The target is the large ribosomal subunit protein bL9 from Bacillota, possibly a single domain of it.

Target sequence: MKVILLEDVNGLGKAEDVVDVAPGYANNFLLRKGLAVKLTPQNLNTVKTRRQAAEAKAARELAEAREIKEKISDQRFTLRIKMGAQGRLYGSVTNMDIAAVLEEAGYKVDRRGITVEEQIKEAGEYKVDIRLHPEVNAQFILDVVSKED

Starting minibinder, 86 residues: SNEFDDLIDRMEDLLRGNPSLSPSIQQLLDRLRAAETPESRLEVLVELQNEFQELTDDEDEEFIMQIGELIQGLFAVVDAEEEAEQ

A model of the two together, with the target as the first chain:
Amino acid sequence: MKVILLEDVNGLGKAEDVVDVAPGYANNFLLRKGLAVKLTPQNLNTVKTRRQAAEAKAARELAEAREIKEKISDQRFTLRIKMGAQGRLYGSVTNMDIAAVLEEAGYKVDRRGITVEEQIKEAGEYKVDIRLHPEVNAQFILDVVSKED
Amino acid sequence: SNEFDDLIDRMEDLLRGNPSLSPSIQQLLDRLRAAETPESRLEVLVELQNEFQELTDDEDEEFIMQIGELIQGLFAVVDAEEEAEQ
Repeated sequence: MKVILLEDVNGLGKAEDVVDVAPGYANNFLLRKGLAVKLTPQNLNTVKTRRQAAEAKAARELAEAREIKEKISDQRFTLRIKMGAQGRLYGSVTNMDIAAVLEEAGYKVDRRGITVEEQIKEAGEYKVDIRLHPEVNAQFILDVVSKED
Repeated sequence: SNEFDDLIDRMEDLLRGNPSLSPSIQQLLDRLRAAETPESRLEVLVELQNEFQELTDDEDEEFIMQIGELIQGLFAVVDAEEEAEQ
């Protein structure tokens, strides 16, 4: 019986391989567990369509991250925040505050990818690292200034 | 000679070279030898393959392929037994 693997299977093959196997192995394990589908023109087309869609999505996500990196790398973004005496904060700047500054500038980012070397407790310039994608990292300048109000 | 038992013997020989895998897999092989019907053999073989599927991260590829071939051989023997019963 010929089947198309949907996932890697130990001792048999990789995802998208066409393999010829014993019917009992296919029926009781591969097909039942959803690890493979029967080799038919319809199933082959479905597997190829899903792969093409996944590849297109991955390529789009990577391209979007690279575009954001190009636009924000070494750029200055200003965070205006209320401060106490002598320009010190009532706490520290959070990744949520930093993400909001980027979002205001038109860049939607995940705050969990933001890293700052030191706690931001006063006005000044800070280098901020951000992971936009597993393969894409950027660095920008955050200028923390007093909000007058 | 019994092809089914021969394949089990070969799998046990490979497992002696990798004792970290032995306890649960050996219990399944013992159950496989005791299974007398194609249905009971298939049930145990599915359990054996499930255990084997969980082991990829820690073993070399040649060993994994050898065990995989033996498991497929066991399924093929059961298929032939089912056909002979009809």

The site on the target comprises a loop around Asn10 and Gly11, the stretch from Asp20 to Ala22, and helical residues including Gly24, Tyr25, Asn28, Phe29 and Lys33. The binder faces it with helices 3 and 4. All structures and outcomes here are computed, and none has been tested experimentally. Every substitution is in the binder, and each design is made from and compared with the working design, the best so far.

## Design 1: p.Phe75Met

With p.Phe75Met, the design ranks worse. Phe75 in helix 4 lies against target Gly24 and Tyr25, and the methionine variant cannot be placed reliably. A flat ring may cover the surface beside a glycine better than a flexible chain does.

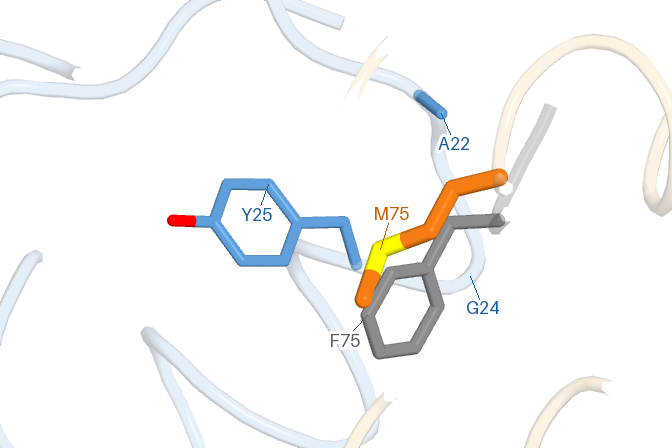
The p.Phe75Met substitution, with the old side chain in gray, the new one in orange, and target Ala22, Gly24 and Tyr25 in blue. Each close-up shows one of several predicted models, with close polar atoms joined by dashes; the text counts only contacts that most of the models share.

## Design 2: p.Gln72Tyr

The predicted effect of p.Gln72Tyr is strongly negative. Gln72 in helix 4 contacts target Tyr25, whereas tyrosine yields no dependable complex, possibly because its ring lacks room.

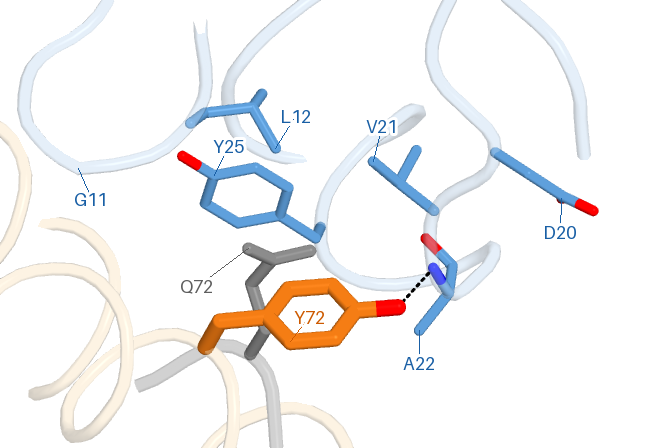
The p.Gln72Tyr substitution near target Val21, Ala22 and Tyr25.

## Design 3: p.Leu42Val, p.Gln49Glu, p.Asp79Ile

Together, p.Leu42Val, p.Gln49Glu and p.Asp79Ile rank far worse. In helix 3, Leu42 meets target Asn28 and Gln49 meets target Tyr25 and Phe29, while Asp79 in helix 4 hydrogen-bonds to the target's Gly24 backbone. The variant's placement is uncertain, and no single substitution can be blamed.

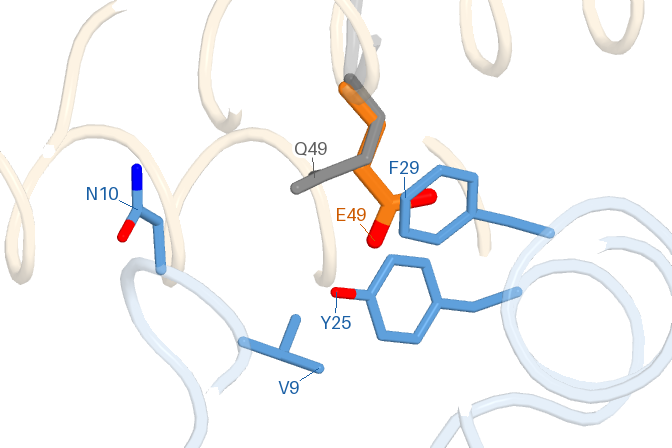
The p.Gln49Glu substitution overlaid on the earlier pose, with target Tyr25 and Phe29.

## Design 4: p.Ala76Met

The ranking is essentially unchanged by p.Ala76Met. Either residue only grazes target Ala22 from helix 4. Binder Gln72 gains contact with target Val21 and a hydrogen bond to the Ala22 backbone, without evident benefit.

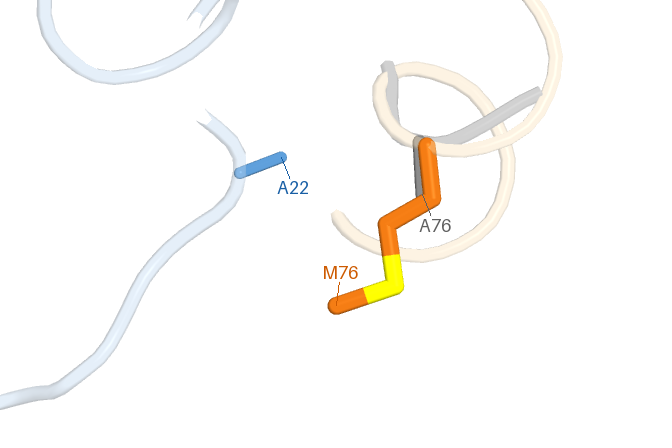
The p.Ala76Met substitution beside target Ala22.

## Design 5: p.Asp79Leu

Alone, p.Asp79Leu has a negative predicted effect. Leucine's side chain cannot replace aspartate's hydrogen bond to the target's Gly24 backbone, which may explain why no reliable arrangement emerges.

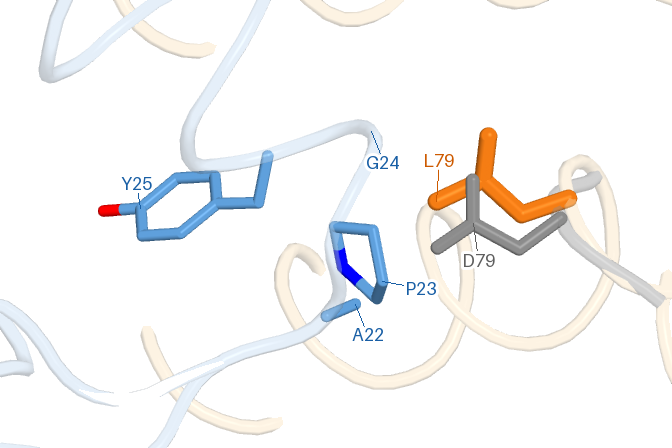
The p.Asp79Leu substitution overlaid on the earlier pose, with target Pro23, Gly24 and Tyr25.

## Design 6: p.Gln49Val

The p.Gln49Val design ranks far worse. Glutamine rests against target Tyr25 and Phe29, while valine leaves the complex poorly defined. This short, beta-branched residue may not reach the rings, and it generally suits helices poorly.

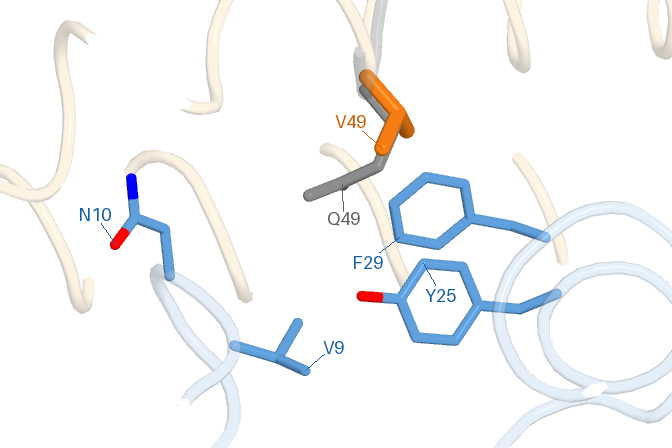
The p.Gln49Val substitution overlaid on the earlier pose, with target Tyr25 and Phe29.

## Design 7: p.Phe75Leu

A large negative effect is predicted for p.Phe75Leu. Without the ring against target Gly24 and Tyr25, the binder again has no dependable placement. Taken with methionine, this suggests that hydrophobicity alone is insufficient here.

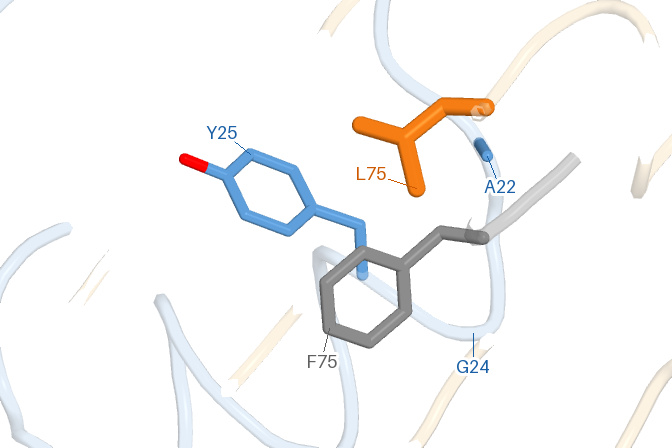
The p.Phe75Leu substitution near target Ala22, Gly24 and Tyr25.

## Design 8: p.Gln72Ala

With p.Gln72Ala, the design ranks about the same. Alanine keeps the contact with target Tyr25, and binder Gln49 gains a hydrogen bond to that tyrosine. The amide at position 72 appears dispensable in this setting.

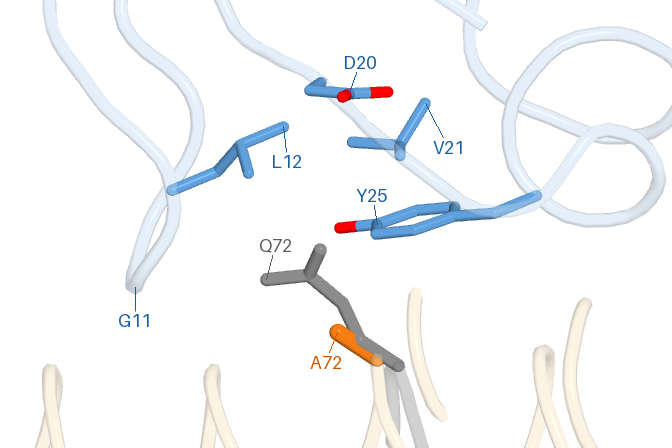
The p.Gln72Ala substitution near target Val21 and Tyr25.

## Design 9: p.Leu55Asn

The predicted effect of p.Leu55Asn is neutral. Neither residue at this binder loop position contacts the target consistently, which probably explains the tolerance.

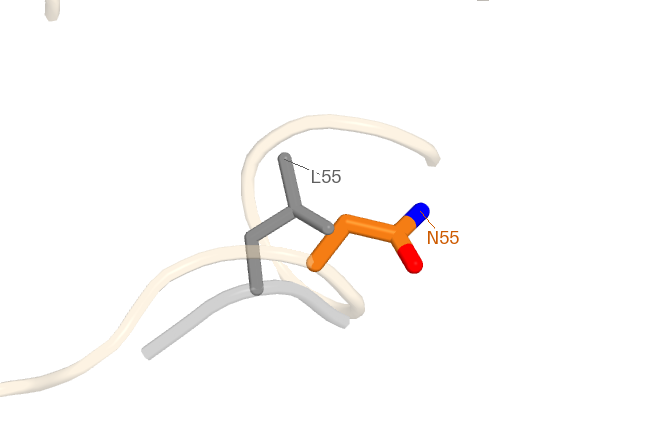
The p.Leu55Asn substitution, with no target residue close enough to draw.

## Design 10: p.Phe52Gly

Introducing p.Phe52Gly makes the design rank worse. Phe52 in helix 3 leans on target Asn10 and hydrogen-bonds to it through the binder backbone. The variant's position is unresolved, perhaps because glycine removes the packing surface and loosens the helix.

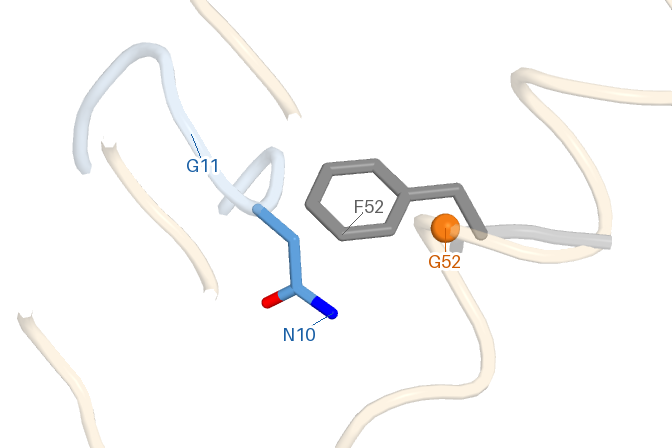
The p.Phe52Gly substitution beside target Asn10 and Gly11.

## Design 11: p.Thr56Ser

The p.Thr56Ser design ranks about level with the working design. Threonine in the binder loop only brushes target Asn10 and serine makes no lasting contact, so the methyl group seems to contribute little.

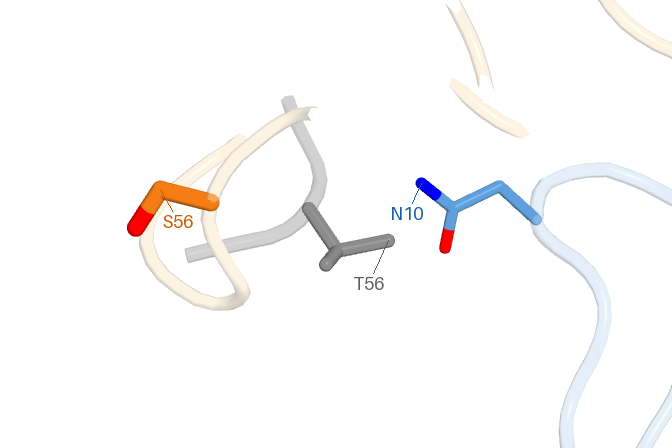
The p.Thr56Ser substitution near target Asn10.

## Design 12: p.Leu42Phe, p.Ile64Leu, p.Asp79His

Combining p.Leu42Phe, p.Ile64Leu and p.Asp79His has a negative predicted effect. The original residues contact target Asn28, Asn10 and Gly24, respectively, and the variant gives no trustworthy complex. Losing Asp79 may contribute, as in design 5, but the effects are not separated.

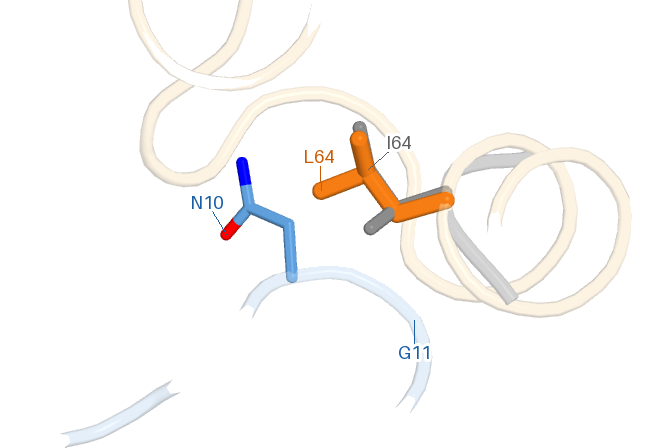
The p.Ile64Leu substitution overlaid on the earlier pose, with target Asn10 and Gly11.

## Design 13: p.Gln49Leu

The p.Gln49Leu design ranks far better and replaces the starting sequence as the working design. Leucine contacts target Tyr25 and Phe29, as glutamine does. Its nonpolar end probably suits these rings better than an amide, with reach that valine lacks.

Nearby, binder Asn50 gains a hydrogen bond to target Lys33, and binder Phe52 and Gln53 gain contacts with target Gly11 and Phe29, respectively. Gln53 loses its hydrogen bond to the target's Asp8 backbone and its own backbone's bond to Asn10.

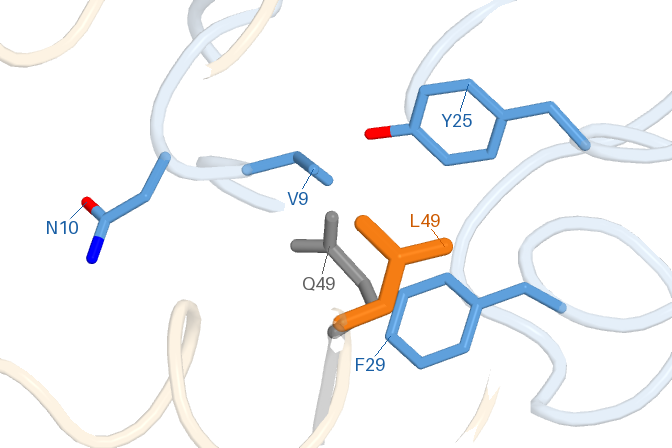
The p.Gln49Leu substitution beside target Tyr25 and Phe29.

## Design 14: p.Gln72Met

For p.Gln72Met, the predicted effect is strongly negative. Gln72 now touches target Val21 and Tyr25 and hydrogen-bonds to the Ala22 backbone, whereas the variant cannot be positioned reliably. Since alanine is tolerated in design 8, the problem may be a long side chain that takes up room without supplying that bond.

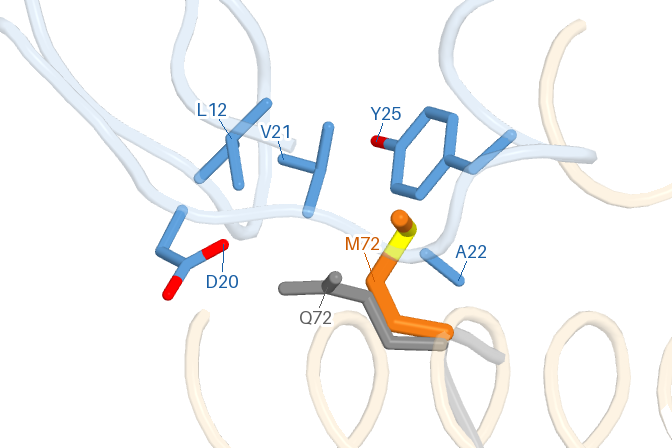
The p.Gln72Met substitution overlaid on the earlier pose, with target Val21, Ala22 and Tyr25.

## Design 15: p.Leu42Phe, p.Met65Glu, p.Glu69Arg

Together, p.Leu42Phe, p.Met65Glu and p.Glu69Arg leave the ranking about the same and are not retained. Phe42 lies against target Gly24 and Asn28, where leucine only skims Asn28. In helix 4, position 65 loses contact with target Gly11 and Leu12, and position 69 loses a marginal touch on Gly11. Gains and losses may cancel.

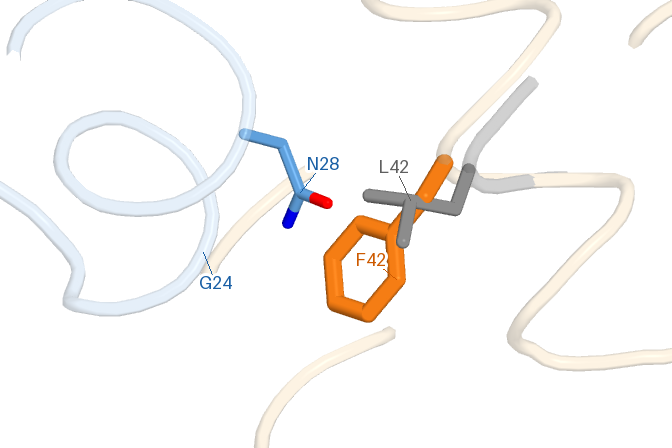
The p.Leu42Phe substitution beside target Gly24 and Asn28.

## Design 16: p.Leu49Met, p.Glu69Asp, p.Phe75Met

With p.Leu49Met, p.Glu69Asp and p.Phe75Met, the design ranks far worse. Leu49 and Phe75 both adjoin target Tyr25, while Glu69 hardly reaches target Gly11, and replacing them leaves no well-defined complex. Met75 is unfavorable alone in design 1, but the share of the others is unknown.

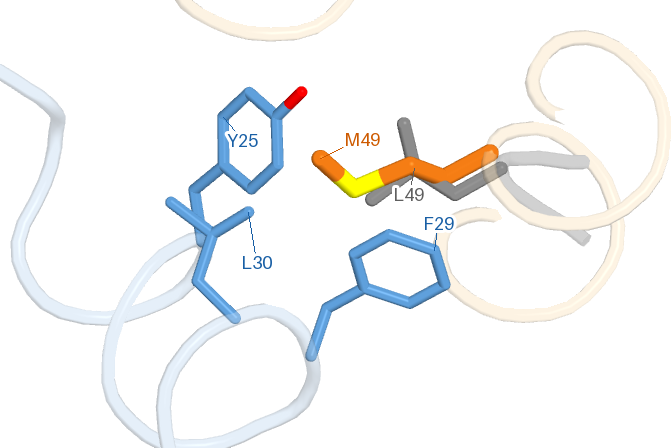
The p.Leu49Met substitution overlaid on the earlier pose, with target Tyr25, Phe29 and Leu30.

## Design 17: p.Leu42Met, p.Phe52Val, p.Asp79Thr

The predicted effect of p.Leu42Met, p.Phe52Val and p.Asp79Thr is strongly negative. The binder sits differently, and none of the new residues engages the target consistently. Position 52 loses target Asn10 and Gly11, position 79 loses Pro23 and Gly24, and position 42 loses its faint contact with Asn28. Which substitution drives the shift is unclear.

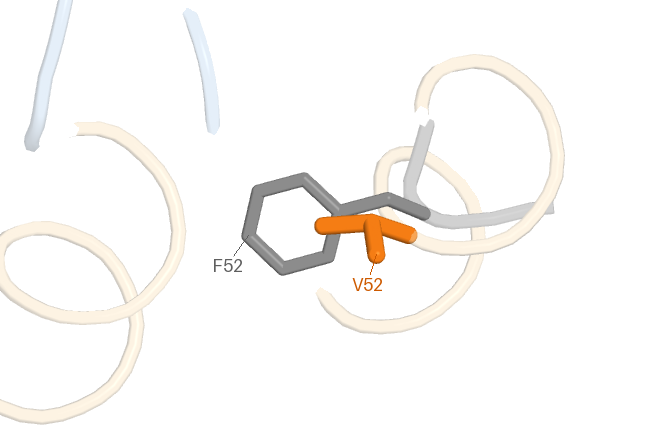
The p.Phe52Val substitution, with the old binder overlaid on the new pose and no target residue close enough to draw.

## Design 18: p.Phe52Leu, p.Gln72Asn, p.Ala76Met

Together, p.Phe52Leu, p.Gln72Asn and p.Ala76Met rank better and are retained. Leu52 keeps the packing and backbone hydrogen bond with target Asn10 but loses Gly11. The shorter Asn72 preserves the contact with target Tyr25 and the bond to the Ala22 backbone, giving up Val21. Met76 rests against target Ala22, which alanine only grazes. That added nonpolar contact may help, but Met76 alone is neutral in design 4, so the credit belongs to the combination.

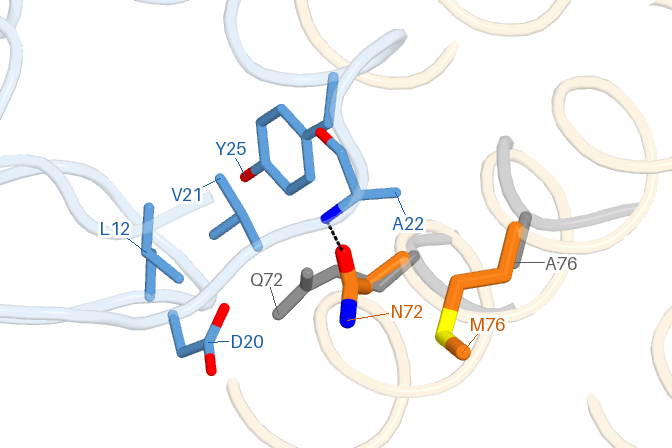
The p.Gln72Asn and p.Ala76Met substitutions near target Val21, Ala22 and Tyr25.

## The final design and what the predictions favor

Design 18 is the best overall and ranks far better than the start. It carries p.Gln49Leu, p.Phe52Leu, p.Gln72Asn and p.Ala76Met, and its interface is predicted with confidence.

Final sequence: SNEFDDLIDRMEDLLRGNPSLSPSIQQLLDRLRAAETPESRLEVLVELLNELQELTDDEDEEFIMQIGELINGLFMVVDAEEEAEQ

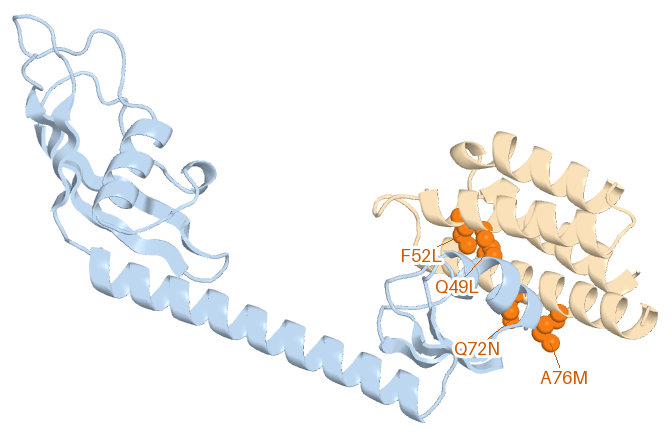
The final complex, with the target in pale blue, the binder in pale orange, and side chains that differ from the start as orange spheres.

The predictions favor well-fitted nonpolar cover for the target's aromatic patch: binder Leu49 against Tyr25 and Phe29, the only substitution to improve the ranking alone, and binder Phe75 against Gly24 and Tyr25. They also favor a substantial hydrophobic residue, leucine or phenylalanine, at binder position 52 beside target Asn10.

Polar groups surround this core. Binder Asp79, Asn72 and Gln53 hydrogen-bond to the target backbone at Gly24, Ala22 and Asn10, respectively, and binder Asn50 bonds to target Lys33. Binder Val46, Ile64, Met65 and Met76 add packing, while loop positions 55 and 56 tolerate the substitutions tried.

In the binder, the predictions argue against valine at 49, glycine at 52, tyrosine or methionine at 72, leucine or methionine at 75, and leucine in place of the hydrogen-bonding aspartate at 79.